Editing a minibinder against an Rrf2 family regulator

The surface covered by this binder was a helix rich in arginine and lysine, together with the strands and loops beside it, on a bacterial transcriptional regulator of the Rrf2 family. The binder was a 66-residue miniprotein with three helices. Nothing here was measured in an experiment: the structures and the effects on binding are all computed predictions.

Target sequence: MDTKFSSAIHTLILISEAEVPMSSEQIAGSVGTNASYIRKLTTRLSKAEIIEGRRGVSGFTLKKKPSEITLLDIYKAVMEVNEIHIFDIHQNSNDMCVVGQNIKPVLSGMFKEMEEQVEMQLKAMTLENCMDIMKNNIKPGKNRRK

Starting binder: HRRRRTRREIKEFADFVEEVVDEVERRGPPNADEIADLLYDIYWAFANNDDEDLEALERRLARLLA

Computed backbone of the complex, before any changes:
């Protein structure tokens, strides 16, 4: 499973919550990766019109409110896909066998239905939802010292 | 000299820059990180219609690759 999606969400939360714009180097430090990897992610997010930024002036800003950025938008942007694709189907089935003749349409239909359900869930979840969950986990007065 | 870029032009240039960065990283020259950083700076200058910065960055890239 690729980590571009999770790293992109981490990056966008940092961008959204930053009081002072963060550089790619600062974002990379928090994510635990190198700056070049973050620059790839932010370029893809810029291409998808999720963020904007400029060279020489540190930092990025969101082009939309966190409530308007779905997890599906983020996934498509950084994975560079138009559709969710999770399962591949083997291509060299024996067409002299009844099972081999029929397996591809059976699996194709089943896999597409599952992928559509994942797409629906990603579309229903937003960057704001992620940020709200994080805020609830960090709440002041919660005794982490225990 | 260049007119304002369309969204399509910016998206196509982003694809081109990433392809070149991927190739630079695959070949692994000693200065790969410097080349990649410059290529991403070029993307942002292009996307922001900052033609003077873009021209300067392109000259730096040409010198670095010489």
């Amino acid at each position: 499973m690729d980590t571009k999606f999770s790293s992109a969400i981490h990056t966008l939360i940092l961008i959204s919550e930053a009081e002072v714009p963060m550089s790619s180097e600062q974002i990379a430090g928090s994510v635990g990766t190198n700056a070049s990897y973050i620059r790839k992610l932010t370029t893809r997010l810029s291409k998808a019109e999720i963020i904007e930024g400029r060279r020489g002036v540190s930092g990025f800003t969101l082009k939309k409110k966190p409530s308007e950025i779905t997890l599906l938008d983020i996934y498509k942007a950084v994975m560079e896909v138009n559709e969710i694709h999770i399962f591949d189907i083997h291509q060299n089935s024996n067409d002299m066998c009844v099972v081999g003749q029929n397996i591809k349409p059976v699996l194709s239909g089943m896999f597409k239905e599952m992928e559509e359900q994942v797409e629906m869930q990603l579309k229903a979840m937003t960057l704001e939802n992620c940020m709200d969950i994080m805020k609830n986990n960090i709440k002041p007065g919660k005794n982490r010292r225990k | 000299h260049r007119r304002r870029r369309t969204r399509r032009e910016i998206k196509e240039f982003a694809d081109f820059v990433e392809e070149v960065v991927d190739e630079v990283e695959r070949r692994g020259p000693p200065n790969a990180d410097e080349i990649a950083d410059l290529l991403y700076d070029i993307y942002w200058a292009f996307a922001n219609n900052d033609d003077e910065d873009l021209e300067a960055l392109e000259r730096r890239l040409a010198r670095l690759l010489a």

In the starting model, the binder's first helix ran a row of mostly charged side chains along target S36, K40, R44, K47 and E49. Its second helix presented the aromatic residues Y40, Y43 and W44, and its third passed target R55. Each candidate was made from the best design so far, called the template. Below, target residues are always identified as the target's, and all others belong to the binder.

The first candidate carried Y40W/W44Y, and its predicted binding dropped sharply. In the template, Y40 lay against target R39, K40 and T43, while W44 sat among target T42, S46, E52, G53 and F60. With the rings exchanged, the binder could not be placed reliably. The two sites may need rings of particular sizes, although either edit alone could have caused the loss. The starting design remained the template.

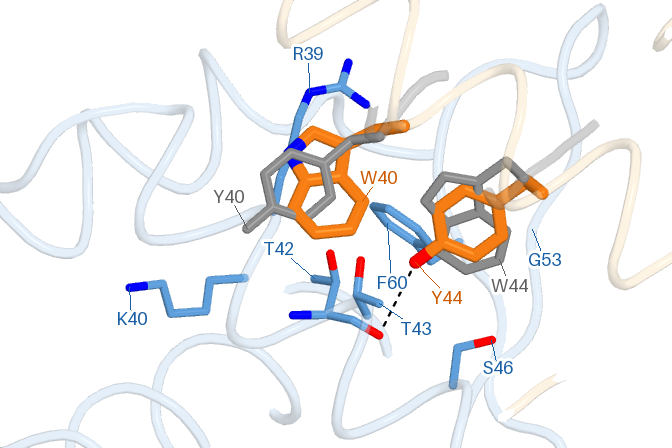
Y40W and W44Y beside target R39, K40, T42, T43, S46, G53 and F60, with old side chains in gray, new ones in orange and target residues in blue. In every panel, a dashed line is a polar contact in that particular model; a bond that most other predictions lack is treated as absent in the text.

Think of the next edit, D41N, as a predicted downgrade to binding. D41, on the second helix, had formed a salt bridge with target R39 and rested against target R55. Asparagine, similar in shape but uncharged, made only a hydrogen bond to target R39. Losing a negative charge between two arginines was a plausible cause, and the edit was dropped.

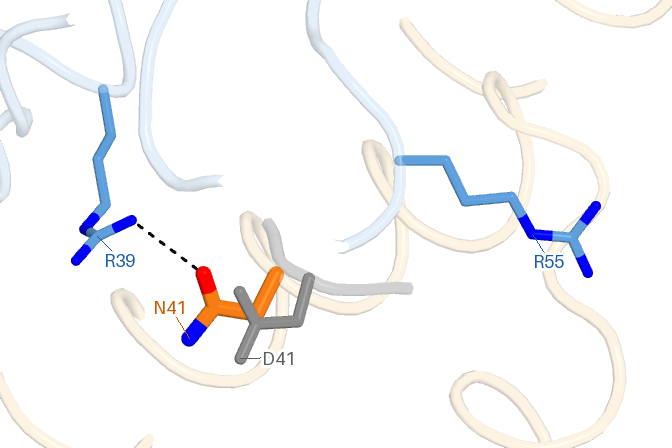
D41N with target R39 and R55.

Scoring E18Y/D37N suggested much poorer predicted binding. E18, on the first helix, had touched target K40 and paired with target R44, while D37, on the second, had paired with target R39. The candidate removed both acids, put a bulky ring in place of one, and yielded no dependable model of the complex. The cost could not be divided between the edits, and neither was kept.

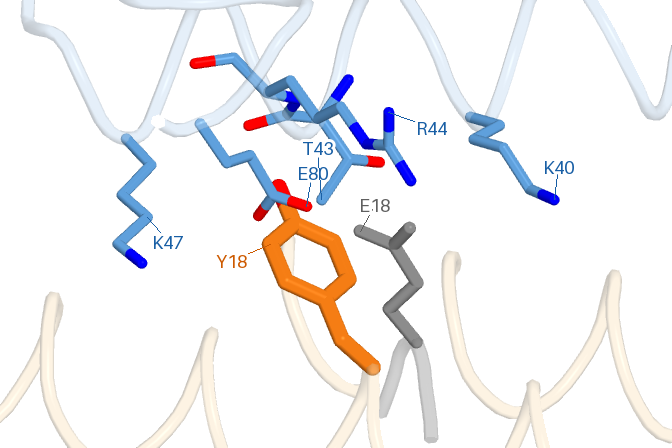
E18Y with target K40, T43, R44, K47 and E80.

Given K11E/N48Y/L57D, an edit in each helix, modelled binding fell. E11 lay against target K47 as the lysine had. N48 had hydrogen-bonded to the backbone of target G53, whereas Y48 bonded to the backbone of target I51 and leaned on target E52 and G53. D57 turned a packing contact with target R55 into a salt bridge. These reasonable-looking contacts did not explain the decline, and the template stayed as it was.

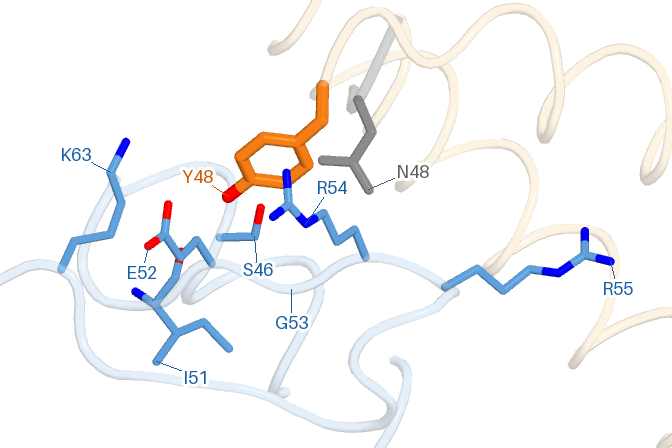
N48Y with target S46, I51, E52, G53, R54, R55 and K63.

E18D/D41N amounted to a downgrade in computed binding and was set aside. Aspartate kept the charge of E18 but was one carbon shorter, which may have made target R44 harder to reach. No trustworthy placement emerged to check that idea. D41N, which gave up the salt bridge to target R39, had already hurt by itself, so this candidate said little about the shorter acid.

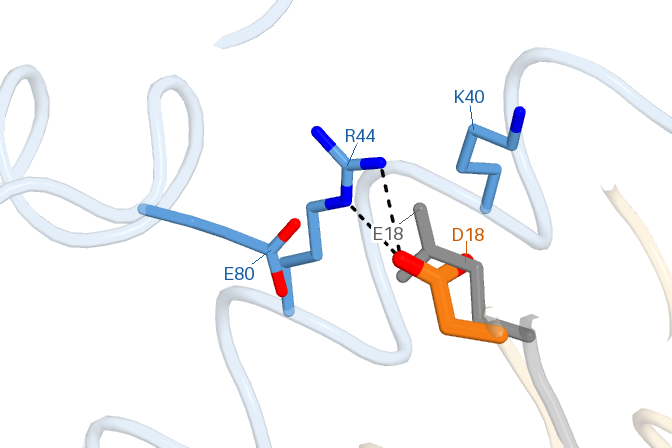
E18D with target K40, R44 and E80.

The prediction for E18K/D22E pointed to far poorer binding. In the template, these first-helix acids formed salt bridges, E18 with target R44 and D22 with target K40. The candidate had no well-defined position on the target and was discarded. A lysine facing those basic residues would probably be repelled, though lengthening the acid at position 22 may also have mattered.

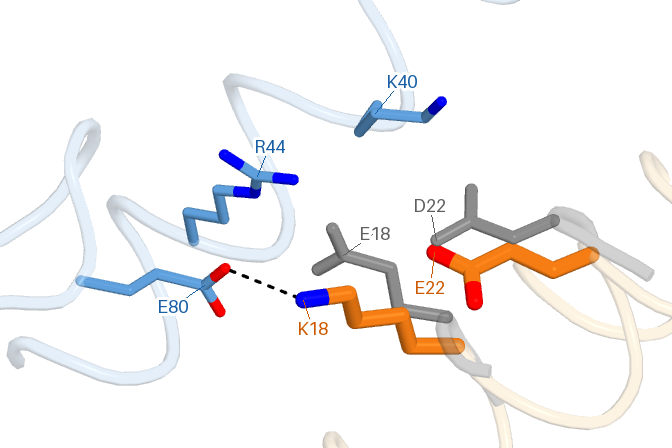
E18K and D22E with target K40, R44 and E80.

With E25L/Y43F, expected binding dropped steeply. E25 had hydrogen-bonded to target S36, and Y43 had packed against target T43 and S46 while hydrogen-bonding to that same S46. Both edits stripped away the polar groups needed for such bonds, a possible reason for the loss. The resulting complex was too uncertain to inspect, and neither edit went forward.

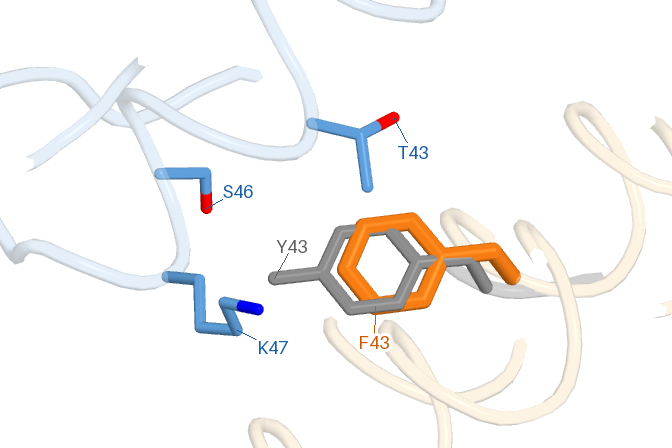
Y43F with target T43, S46 and K47.

Think of A36H/D41E, both on the second helix, as a step down in predicted binding. A36 had made no consistent contact, and histidine only grazed target S36. E41 kept its charge but held neither of the aspartate's contacts with target R39 and R55. Elsewhere, D37 gained packing against target R39, but E18 and D22 lost target K40, and L57 lost target R55. That spread of changes suggested a shift in how the binder sat. The pair was not kept.

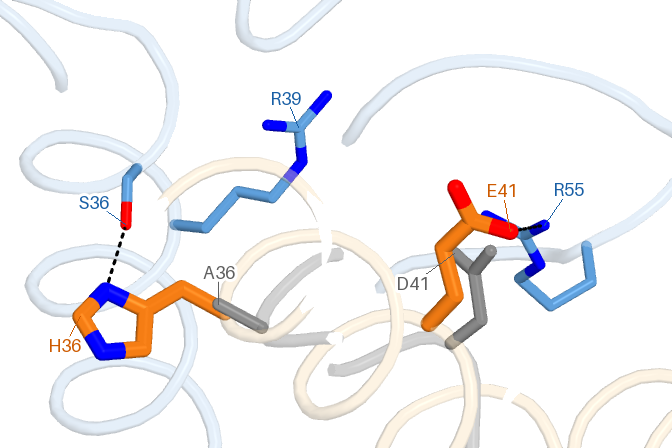
A36H and D41E with target S36, R39 and R55.

Scoring Y43T/L57E indicated much weaker modelled binding, leaving the template unchanged. Threonine was probably too small to cover target T43 and S46 as the tyrosine ring had. Glutamate at position 57 might in principle have paired with target R55, which the leucine had touched, but there was no reliable arrangement in which to see either effect.

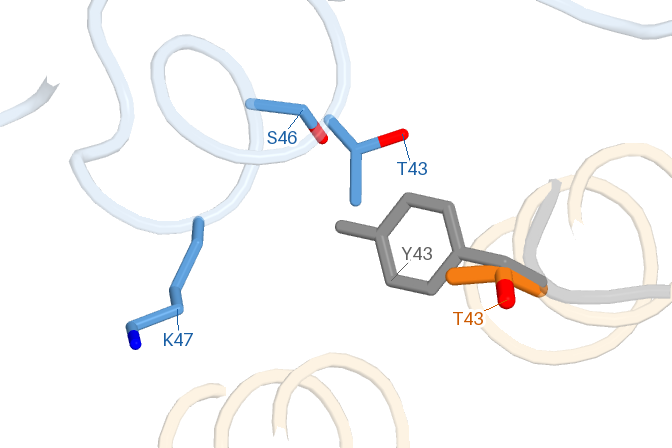
Y43T laid onto the earlier design's pose, with target T43, S46 and K47.

Given D37A, predicted binding rose. D37 had made a salt bridge and a backbone hydrogen bond with target R39, whereas alanine scarcely reached that arginine. D41 lost its salt bridge to target R39 as well, so the contacts did not account for the gain. One possibility is that alanine, which favors helices much more than aspartate does, steadied the helix carrying the aromatic residues. This candidate became the template.

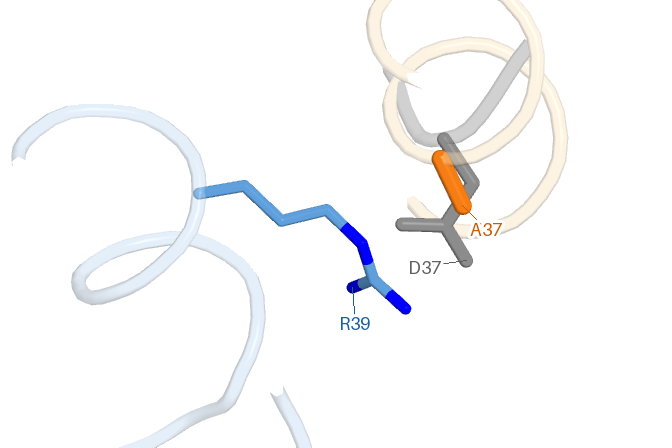
D37A with target R39.

Y40L, made on that new template, was a large downgrade to computed binding. The tyrosine had spread across target R39, K40 and T43, and with leucine the binder found no convincing placement. Because this edit came alone, it showed that simply being hydrophobic was not enough here. A broad, flat ring with a polar tip probably suited the long arginine and lysine side chains better. Y40 stayed.

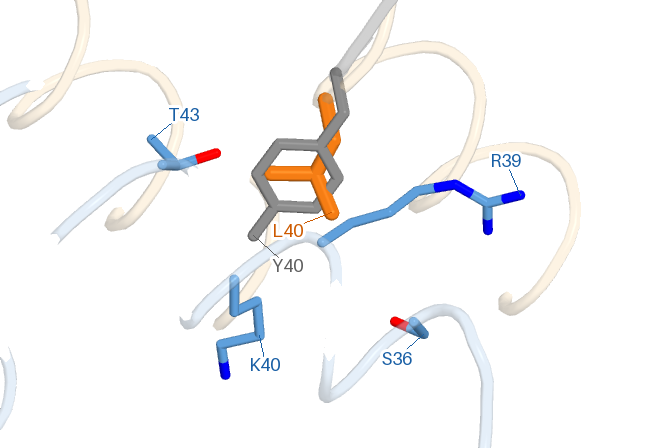
Y40L with target S36, R39, K40 and T43.

Scoring R7Q/K11I suggested better predicted binding. R7, early in the first helix, had formed a salt bridge with target E49. Glutamine gave that up, stayed against the glutamate and added a hydrogen bond to the backbone of target K47. At position 11, isoleucine lay against target K47 as lysine had, presumably meeting its hydrocarbon stem without bringing a second positive charge close. Either edit could have supplied the benefit, and both joined D37A in the template.

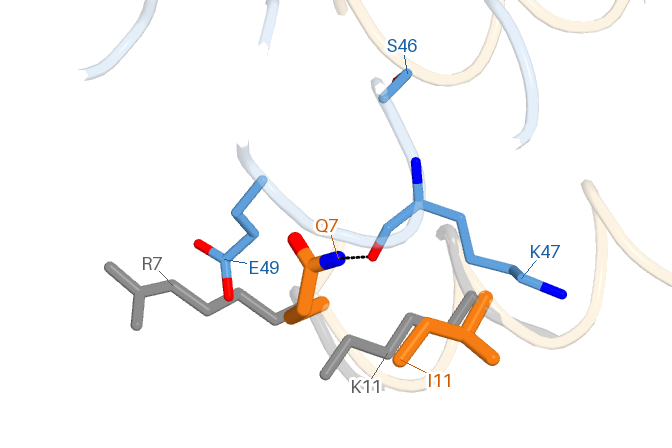
R7Q and K11I with target S46, K47 and E49.

With A14G, modelled binding stayed about level. The alanine, on the first helix, had rested on target K47, while glycine only brushed target T43 and K47. The methyl group therefore seemed dispensable, but removing it brought no clear benefit, and the template kept its alanine.

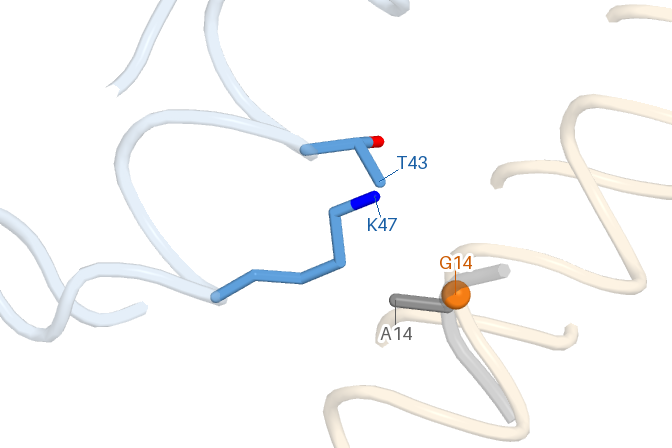
A14G with target T43 and K47.

Think of A14G/E18Q/A37G as a severe downgrade to expected binding. Glutamine removed the charge that E18 had used to pair with target R44, and the glycines removed methyl groups near target K47 and R39. The complex could not be modelled with confidence. Since A14G alone had been neutral, suspicion fell on the lost salt bridge, on glycines loosening two helices at once, or on both. None of this went into the template.

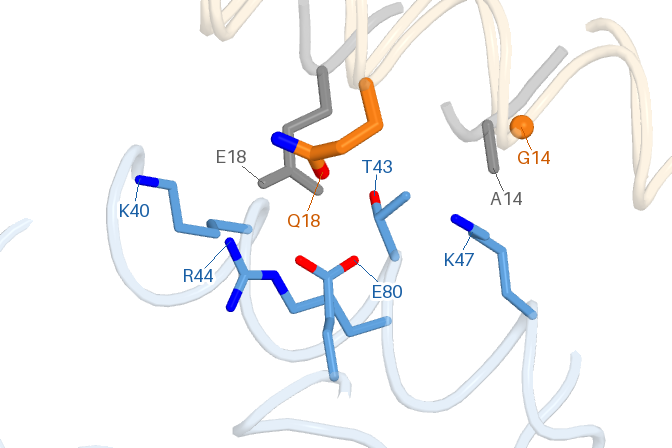
E18Q and A14G with target K40, T43, R44, K47 and E80.

The calculation for E18N/Y43D/N49T predicted far poorer binding, and the candidate was dropped. It replaced the acid facing target R44 with a shorter amide, exchanged the ring on target T43 and S46 for a small acid, and altered a loop residue that had only skimmed target R55. No dependable new contacts could be read. The first two edits seemed the likelier causes, given how much more those positions had touched.

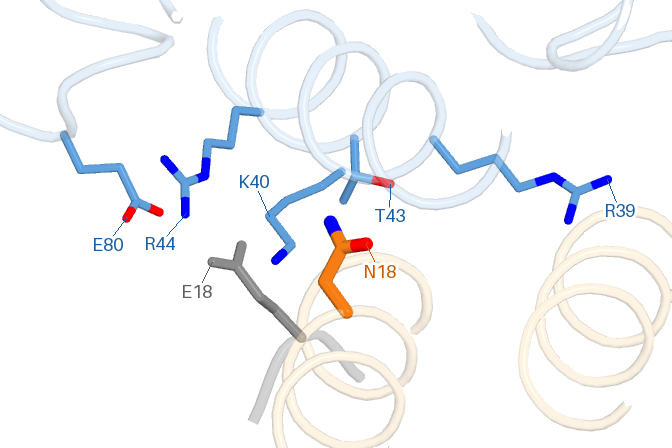
E18N with target R39, K40, T43, R44 and E80.

Given A37T, computed binding dropped. Threonine pressed against target R39, which alanine had hardly reached. D41 and D53 gained contacts with target R55, and N48 traded packing on target G53 for a hydrogen bond to its backbone. The richer set of contacts did not explain the result. Threonine branches close to the backbone and, like aspartate, suits a helix less well than alanine, so helix preference could fit all three residues. A37 was retained.

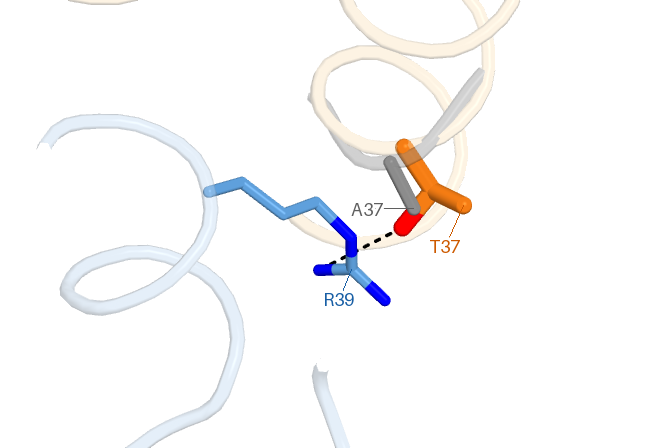
A37T with target R39.

Y43F, this time alone, counted as a predicted downgrade. Phenylalanine still lay on target T43 but lost both the hydrogen bond and the packing with target S46, while N48 picked up a contact with target R54. The two rings differ only by a hydroxyl, so that group probably helped hold the tyrosine against the serine. The template kept Y43.

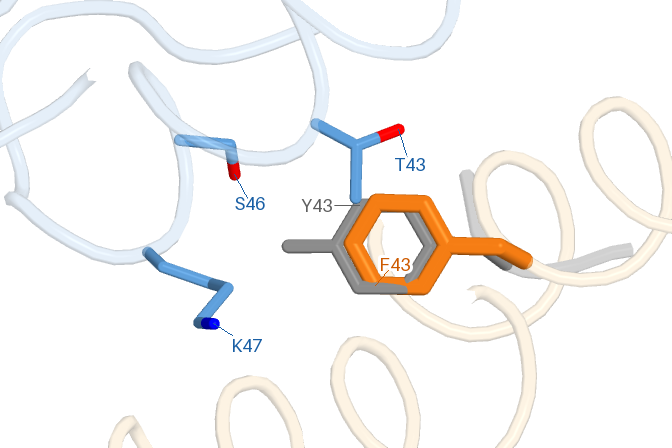
Y43F with target T43, S46 and K47.

Scoring A14G/I42M/A56R suggested stronger modelled binding. G14 again traded alanine's packing on target K47 for a light touch on target T43 and K47. Positions 42 and 56, on the second and third helices, made no lasting contact with the target before or after. Y43 gained packing against target K47, and N48 lost its packing on target G53. As A14G alone had changed little, the other edits may have helped indirectly, perhaps by adjusting how the helices sat together, but neither was tested alone. All three were carried forward.

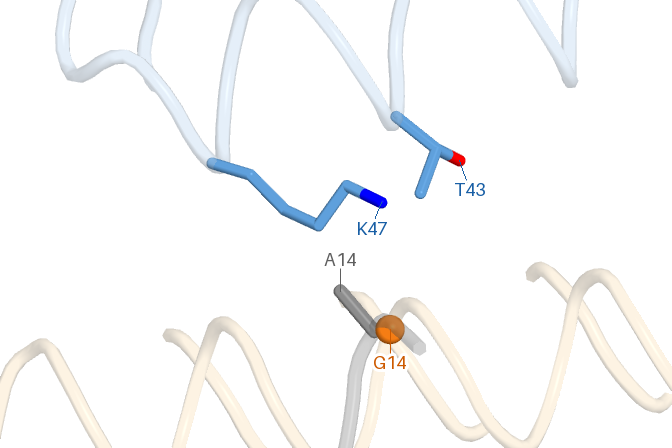
A14G with target T43 and K47.

That candidate was the best overall. It carried R7Q/K11I/A14G/D37A/I42M/A56R, its interface was modelled with confidence, and its predicted binding was far better than that of the starting design.

Final binder: HRRRRTQREIIEFGDFVEEVVDEVERRGPPNADEIAALLYDMYWAFANNDDEDLERLERRLARLLA

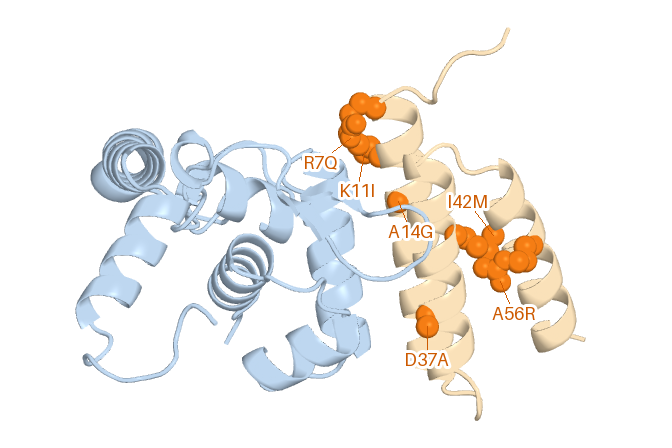
The whole final complex, with the target in pale blue, the binder in pale orange and the side chains that differ from the start as orange spheres.

Against this target, the predictions favored an aromatic center on the binder's second helix. That meant tyrosine at position 40 across target R39, K40 and T43, and tyrosine at position 43 with its hydroxyl on target S46, both supported by single edits. Tryptophan at position 44 spanned target T42, S46, I51, E52, G53 and F60, though it was only ever changed alongside Y40. On the first helix, the best design kept acids facing the target's basic helix: D15 at target K47, E18 at target R44 and D22 at target K40, with E25 bonded to target S36. Every candidate that replaced E18 fared worse, always in company with other edits. The loop residue D50 supplied a further acid for target R55.

Around that center, the predictions favored glutamine at position 7 together with isoleucine at 11, a small, helix-friendly alanine at 37, and G14, M42 and R56 as a set. They argued against shrinking or swapping the aromatic rings, removing the hydroxyl of Y43, putting threonine at 37 or exchanging D41 for asparagine. They also gave no reason to chase salt bridges for their own sake, since some candidates gained one and fell back, while others gave one up and improved.